A binder for this site on an HTH MarR-type domain-containing protein has to suit several kinds of chemistry at once. The target's helices place leucines and alanines alongside charged and polar side chains, while a neighbouring loop offers both nonpolar surface and backbone groups that can form hydrogen bonds.

Target sequence: MDSRKNDSATVLRSLVAISRRGLVDASFGDAPLSITDQSIVMAIAERPGIRSIDIARMFRLNRSTVSRQLAGLIALGIVRDTAPPSGRGRPLELTPEGMDAYRGTLGALQQIIDQHLARWTDAEVSRFAHDLERFDRGDA

The starting design, a 93-residue minibinder: GKKELSEETKHELKILSLIVELLEIRIEQQINDFAFYLRIIKKKLEKNPGDKKEEKKAKKTIKILKKRAKDNIKDLLKMIIKVKERMIELMNQ

Predicted complex (target, then binder):
Amino acid sequence: MDSRKNDSATVLRSLVAISRRGLVDASFGDAPLSITDQSIVMAIAERPGIRSIDIARMFRLNRSTVSRQLAGLIALGIVRDTAPPSGRGRPLELTPEGMDAYRGTLGALQQIIDQHLARWTDAEVSRFAHDLERFDRGDA
Amino acid sequence: GKKELSEETKHELKILSLIVELLEIRIEQQINDFAFYLRIIKKKLEKNPGDKKEEKKAKKTIKILKKRAKDNIKDLLKMIIKVKERMIELMNQ
């Protein structure tokens, strides 16, 4: 019986659908950062001084992709480097404008999540959060 | 191609098809990212009409963002081609 394979395929399709819905939400939402930049800016906000190579590893992105995203964020005045580049890349931090964009983005994303979960019980939300953390961690 | 595909090959093809879909979503994100920031930059210029310093800064920023989107999309298209080539390979086993 392939019930496990069907459920696993449903997880994959759901993740693809969520990714596509996030693209649509970013197109019509009031978030001050584009969806690809949101993740990178969040990482920098949480770990000031993080380097581009660490960002690439965290998100499983090519270094060239991260470098291009950062060039745009620097040009927009959202991110700045704090020291000369090294073999590990440039250490990064948010500007004051970048911190404001980060906070606005968190608010917009939280509102979207709260709307999706509005009819869920507290127990359902708690279990979902736990399972997502376990799934993301990959070792439990 | 082949007349019959194993259940394992059918499953792999389904996964590869979803990977292509995810890569296409990333391309759409790059296009939407550029359009999004263009809108913000244009609003900023409207608040400072005739400010040549802001206009020059905006042109430089737009050029960087455009190249960012173009180069990222080019890389994503190469990845899609590679995945589709593998799908064709599996269909012809």

All structures and binding outcomes here are predictions, with no experimental measurements behind them.

Two binder helices form the starting interface. On the first, Glu21 makes a salt bridge with target Arg20, while Asp33, Phe36 and Tyr37 gather around the loop containing target Ser34. On the second, Thr61, Ile64 and Leu65 cover the target helix around Ala75. Both chains have an Arg68: the binder's pairs with target Asp37, and the target's pairs with binder Asp75.

Each candidate adds mutations to the reference, the best binder so far, and is compared with it. The starting design is the first reference.

## Candidate 1

E21Q/F36Y leaves computed binding about the same. Binder Gln21, now neutral, loses the salt bridge to target Arg20, while binder Tyr36 adds a hydrogen bond to the backbone of target Ala31. The changes may offset each other, or both may matter little. Neither is kept.

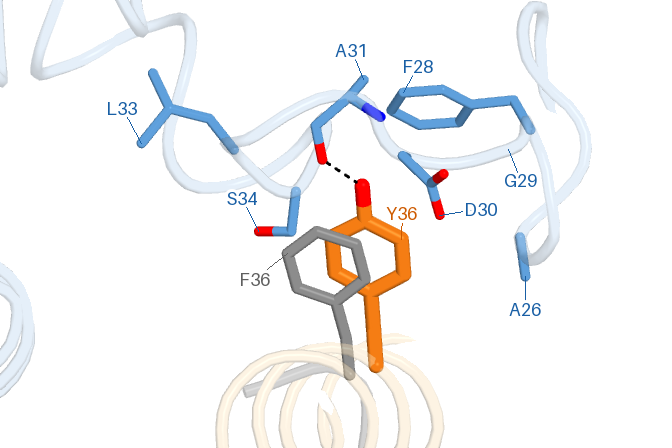
F36Y near target Ala31, Leu33 and Ser34, with the old side chain in gray, the new one in orange and target residues in blue. Only one of the repeated predictions is pictured each time, with dashes for its possible hydrogen bonds; a bond that most other predictions lack is treated as absent in the text.

## Candidate 2

E21M/D71Q ranks level with the reference, which stays. Methionine only grazes target Arg20, and binder Gln71 rests against target Arg68 as the aspartate did. Losing the Glu21 salt bridge again without a clear penalty suggests that the binder can spare it.

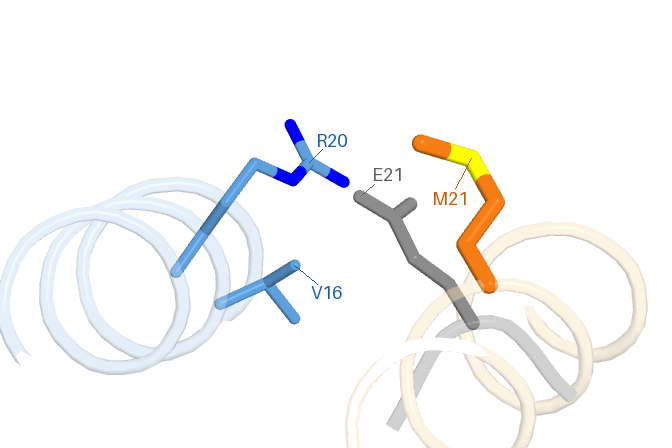
E21M beside target Val16 and Arg20.

## Candidate 3

With T61I/D71N, computed binding holds steady and the reference stands. Isoleucine lacks the hydroxyl that bonded to the backbone of target Ala75, but still touches target Leu76. Binder Asn71 makes a backbone hydrogen bond to target Arg68, and binder Gln30 gains a bond to target Gln69, possibly compensating.

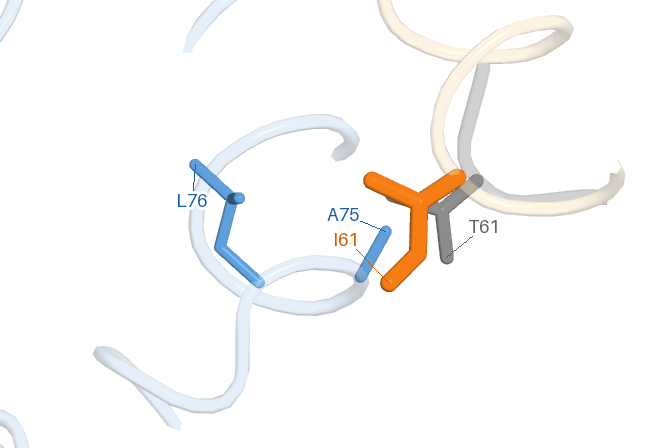
T61I with target Ala75 and Leu76.

## Candidate 4

E28V/Y37N makes no clear difference to the ranking and is set aside. Binder Val28 picks up a contact with target Leu23. The smaller Asn37 loses tyrosine's contacts with target Ser34, yet still hydrogen-bonds to target Asp37 and lies against target Leu76, preserving part of the old role.

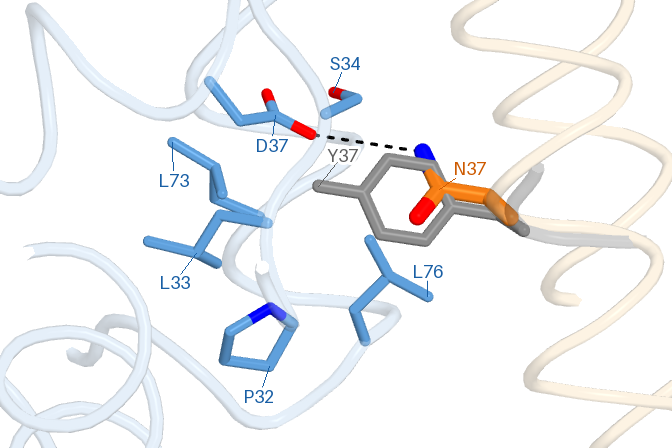
Y37N among target Ser34, Asp37 and Leu76.

## Candidate 5

L18I/F36Y is predicted to bind about as well as the reference. Binder Ile18 makes less contact with target Leu12 than leucine did. Tyr36 again bonds to the backbone of target Ala31 and also reaches target Phe28 and Gly29. The broader loop coverage brings this pair no net advantage, and it is dropped.

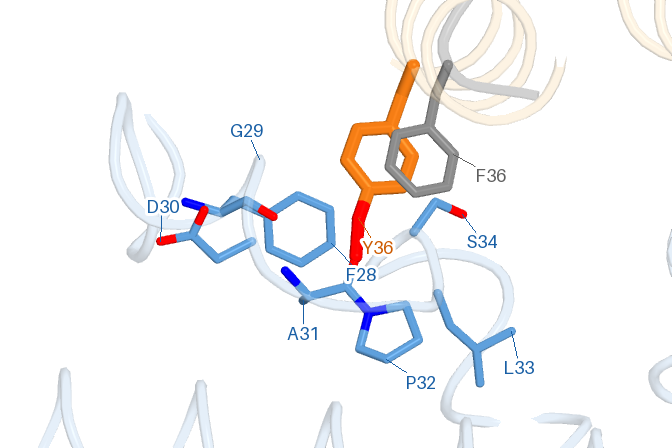
F36Y with target Phe28, Gly29, Ala31, Leu33 and Ser34.

## Candidate 6

D33H/Y37L ranks about the same, leaving the reference in place. Binder His33 still hydrogen-bonds to target Ser34, through that residue's backbone. Leu37 retains contact with target Leu76 but none of tyrosine's hydrogen bonds. Removing binder Asp33 from beside the equally negative target Asp37 may offset that loss.

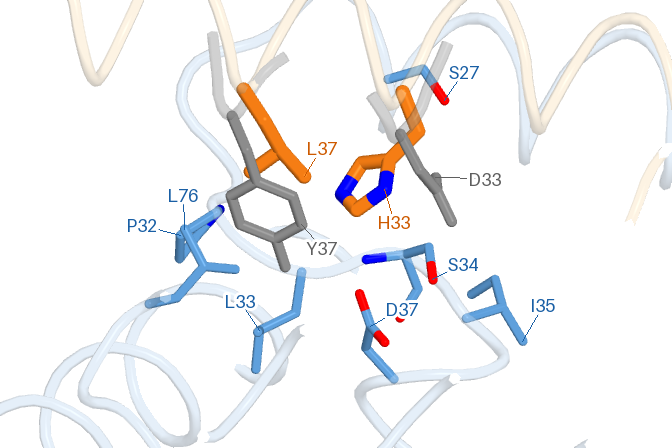
Y37L and D33H near target Ser34, Asp37 and Leu76.

## Candidate 7

E21I/R68Y is predicted to diminish binding and is discarded. Binder Tyr68 loses arginine's salt bridge to target Asp37 and its bond to the backbone of target Gln69. Binder Asn72 also lets go of that glutamine. Ile21 gives up the bridge to target Arg20, but that loss was tolerated earlier, making R68Y the likelier cause.

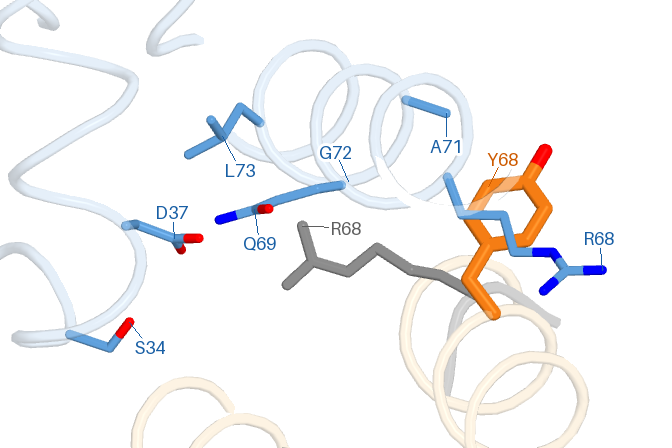
Binder mutation R68Y among target Asp37, Arg68, Gln69 and Ala71.

## Candidate 8

Computed binding is essentially unchanged by I15L/F36Y. Binder Leu15 only brushes target Leu12, and Tyr36 repeats its bond to the backbone of target Ala31. In three different pairings, F36Y has now brought no clear gain, and the reference remains.

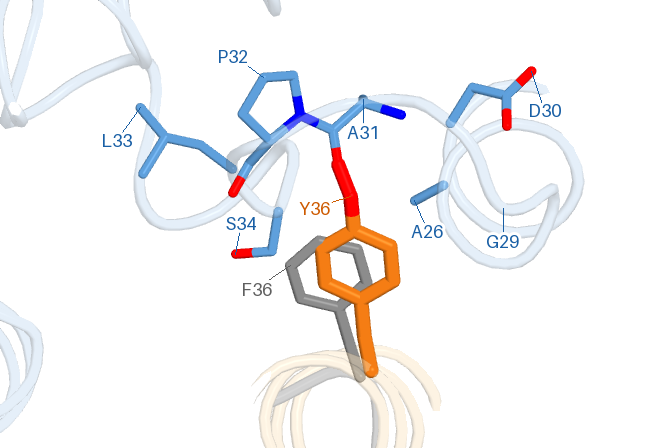
F36Y alongside target Ala31, Pro32 and Leu33.

## Candidate 9

Q29M/D33L ranks far worse and is rejected. Binder position 29 shifts from target Ile35 to target Leu23. Leu33 still touches target Ser34, but loses the hydrogen bond to it and the contact with target Thr36. Since the tolerated histidine kept a bond to that serine, a polar partner may matter here, although Q29M could share the blame.

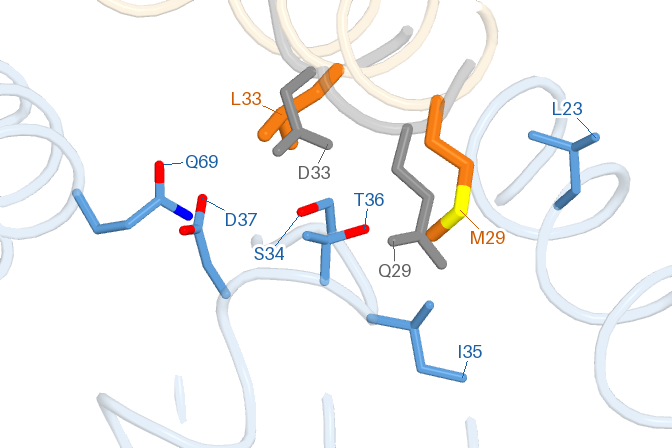
D33L and Q29M with target Leu23, Ser34, Ile35 and Thr36.

## Candidate 10

With Y37W/R68S, computed binding goes down, so the reference stays. Binder Trp37 does much of tyrosine's job, hydrogen-bonding to target Ser34 and Asp37. The short, neutral Ser68 bonds to the backbone of target Arg68 but cannot form a salt bridge, and binder Asn72 again loses target Gln69. The missing arginine seems the stronger explanation.

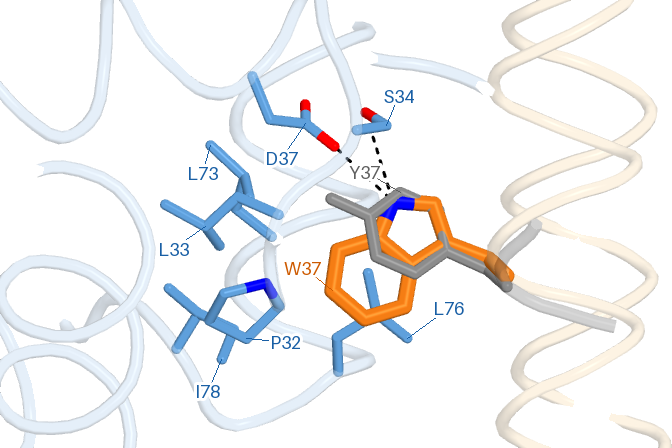
Y37W beside target Leu33, Ser34, Asp37 and Leu76.

## Candidate 11

L22H/E28D ranks on a par with the reference and is not adopted. Binder His22 skims target Ser19 and Arg20, where leucine skimmed target Val16 and Ser19. Neither acid at binder position 28 makes a lasting contact, so the interface changes little.

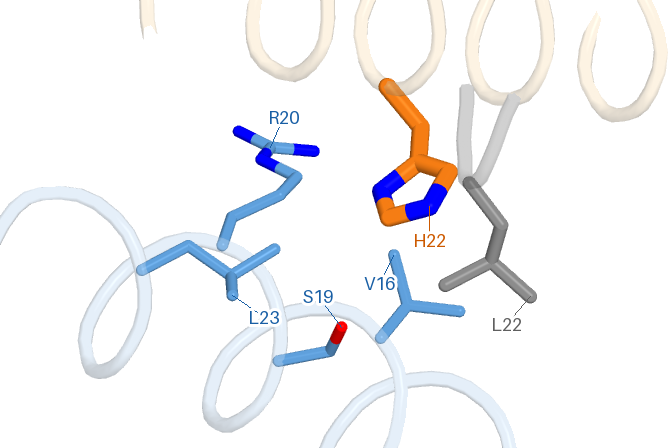
L22H near target Val16, Ser19 and Arg20.

## Candidate 12

Y37K/R68K sends computed binding sharply down and is discarded. Binder Lys37 forms a salt bridge with target Asp37 but abandons target Ser34. Lys68 merely rests against target Arg68, and the binder's hydrogen bonds from positions 68 and 72 to target Gln69 vanish. Positive charge alone appears insufficient, perhaps because arginine's broad guanidinium group can engage several partners in a geometry that lysine cannot match.

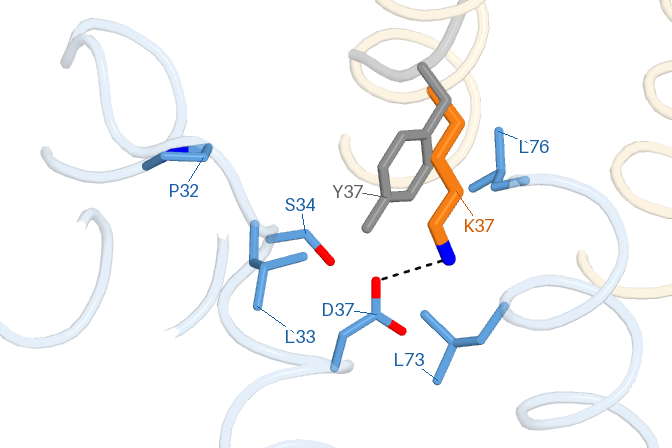
Y37K with target Ser34, Asp37 and Leu76.

## Candidate 13

K14F/F36M is predicted to boost binding and becomes the reference. Binder Phe14 lightly touches target Leu12 and Arg13, where lysine had no stable contact. Met36 keeps target Leu33 and Ser34, while binder Ile40 takes over contact with target Pro32 and binder Tyr37 gains target Leu33. Binder Asp33 also no longer sits close to target Asp37. A flexible methionine may let its neighbours fit the loop better than a rigid ring does, though this pair cannot separate the two mutations.

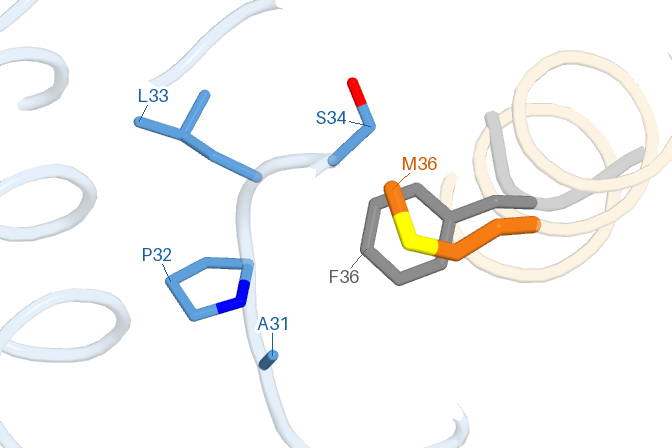
F36M against target Ala31, Pro32, Leu33 and Ser34.

## Candidate 14

Against the new reference, Q29I/R68H ranks far worse and is dropped. Binder Ile29 loses the contact that glutamine now makes with target Leu23. His68 bonds to the backbone of target Arg68, but the salt bridge to target Asp37 disappears, as does binder Asn72's bond to target Gln69. This repeats the pattern of the other arginine replacements, with a possible added cost from Q29I.

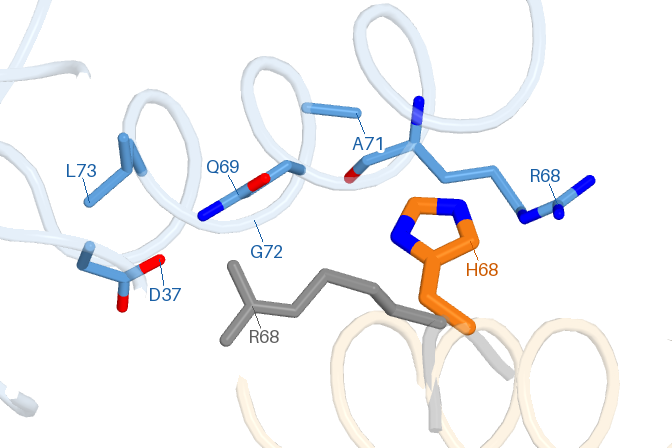
Binder mutation R68H near target Asp37, Arg68, Gln69 and Ala71.

## Candidate 15

F14D/I15L has no appreciable effect on computed binding, and the reference holds. Binder Asp14 makes no persistent contact, while Leu15 grazes target Leu12 as isoleucine did. Phe14 thus looks dispensable, which points toward Met36 as the source of the earlier gain.

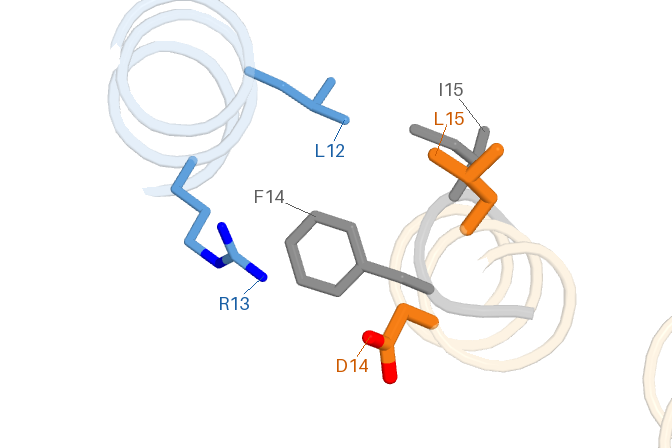
F14D and I15L beside target Leu12 and Arg13.

## Candidate 16

Computed binding goes down with E4N/M36F, which is not kept. Binder position 4 lies in a loop and has no regular target contact in either form. The restored Phe36 reclaims target Pro32, while binder Ile40 loses it and binder Tyr37 loses target Leu33. This near reversal strengthens the case for methionine.

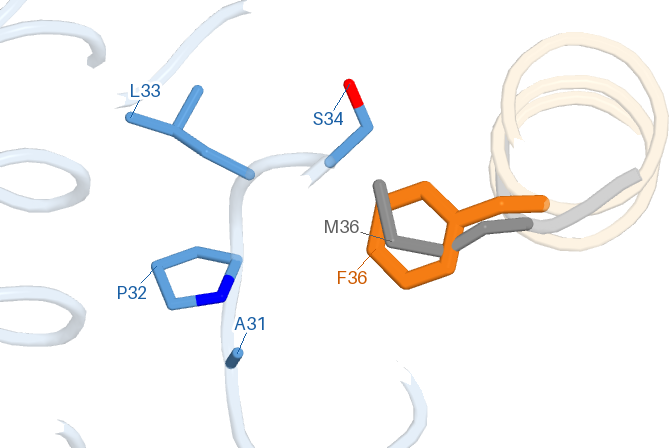
M36F with target Pro32, Leu33 and Ser34.

## Candidate 17

I25Y/I64T ranks about even and is left behind. Binder Tyr25 adds contact with target Ser19 and a bond to the backbone of target Arg20. Thr64 covers target Ala71 and Ala75 as isoleucine did. The contacts do not make clear why the additions bring no benefit.

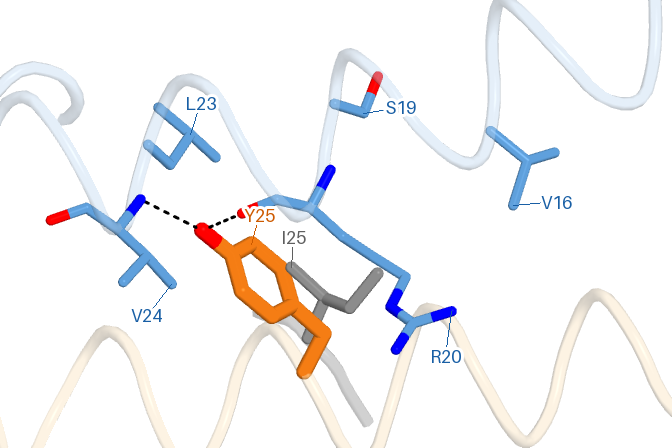
I25Y near target Ser19, Arg20 and Leu23.

## Candidate 18

With L18A/I40Q, computed binding goes up, and both mutations join the reference. The smaller Ala18 keeps target Leu12 but loses target Val16. Binder Gln40 exchanges nonpolar contact with target Pro32 for hydrogen bonds to the backbone of target Ala31 and Pro32, and binder Arg68 regains target Gly72. An amide suits exposed loop carbonyls and plausibly explains the gain, but L18A may also contribute.

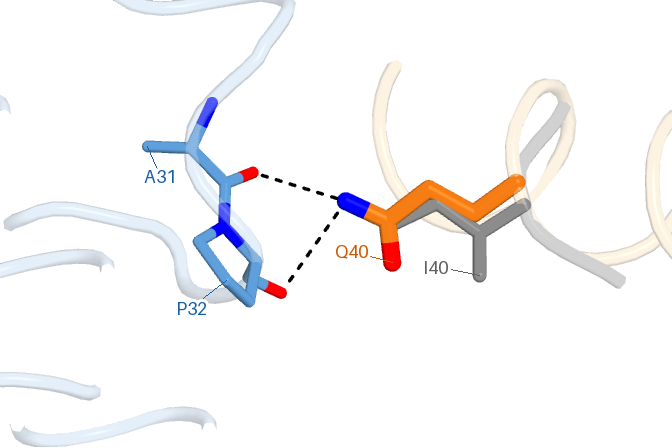
I40Q beside target Ala31 and Pro32.

## Candidate 19

Q29Y/L77K leaves the ranking about where it was and is not carried forward. Where glutamine only brushed target Thr36, binder Tyr29 lies against target Gly22, Leu23 and Thr36 and bonds to the backbone of target Ser19 and Leu23. Binder position 77 still makes no lasting contact. Binder Arg68 loses target Gly72, but the contacts alone do not explain the tie.

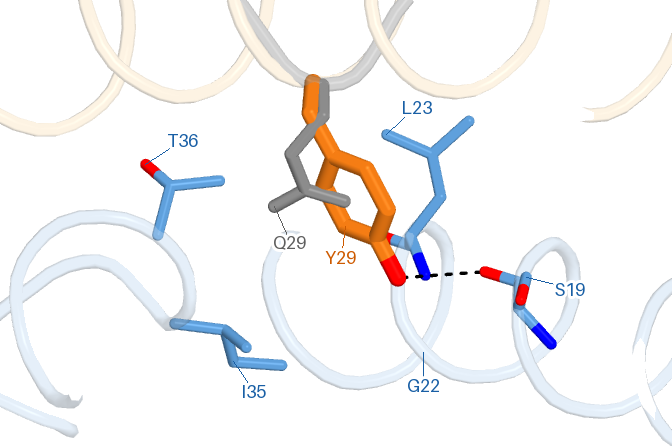
Q29Y among target Ser19, Gly22, Leu23 and Thr36.

## The resulting design

The best design is candidate 18, which carries K14F/L18A/F36M/I40Q. It ranks better than the start, and its interface is predicted with confidence.

Final sequence: GKKELSEETKHELFILSAIVELLEIRIEQQINDFAMYLRQIKKKLEKNPGDKKEEKKAKKTIKILKKRAKDNIKDLLKMIIKVKERMIELMNQ

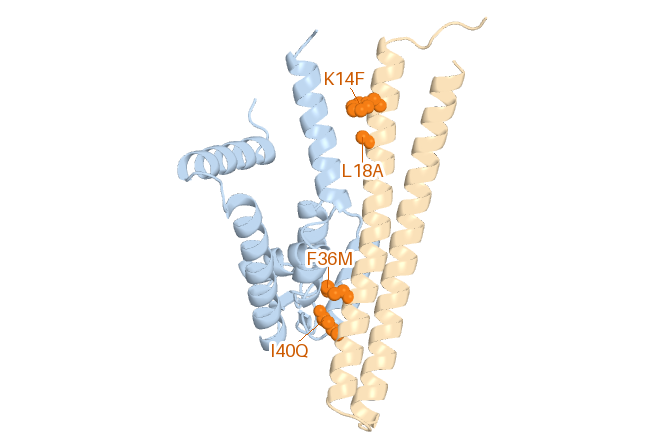
The whole final complex, with the target in pale blue, the binder in pale orange and side chains that differ from the start as orange spheres.

## What this target wants

The predictions most consistently favor arginine at binder position 68, linking target Asp37 and Gln69 with support from binder Asn72. Every candidate replacing it with tyrosine, serine, lysine or histidine ranks worse, though each carries a second mutation. Nearby, binder positions 61, 64 and 65 cover the patch around target Ala75 and Leu76, with threonine or isoleucine tolerated at the first two. Binder Asp75 pairs with target Arg68, but its importance is untested.

Along the target loop, the predictions favor a hydrogen-bonding side chain at binder position 33, a flexible methionine at 36 and, together with alanine at 18, glutamine at 40. Binder Tyr37 is well connected, yet candidates with asparagine or leucine there hold their rank. Binder positions 14, 21, 25 and 71 also appear tolerant.

The changes to avoid, on these predictions, are replacing binder Arg68, returning position 36 to phenylalanine, and making positions 29 and 33 both nonpolar. Tyrosines at binder positions 25, 29 and 36 add hydrogen bonds without a clear computed gain, so extra contacts alone are a poor reason to choose a larger side chain.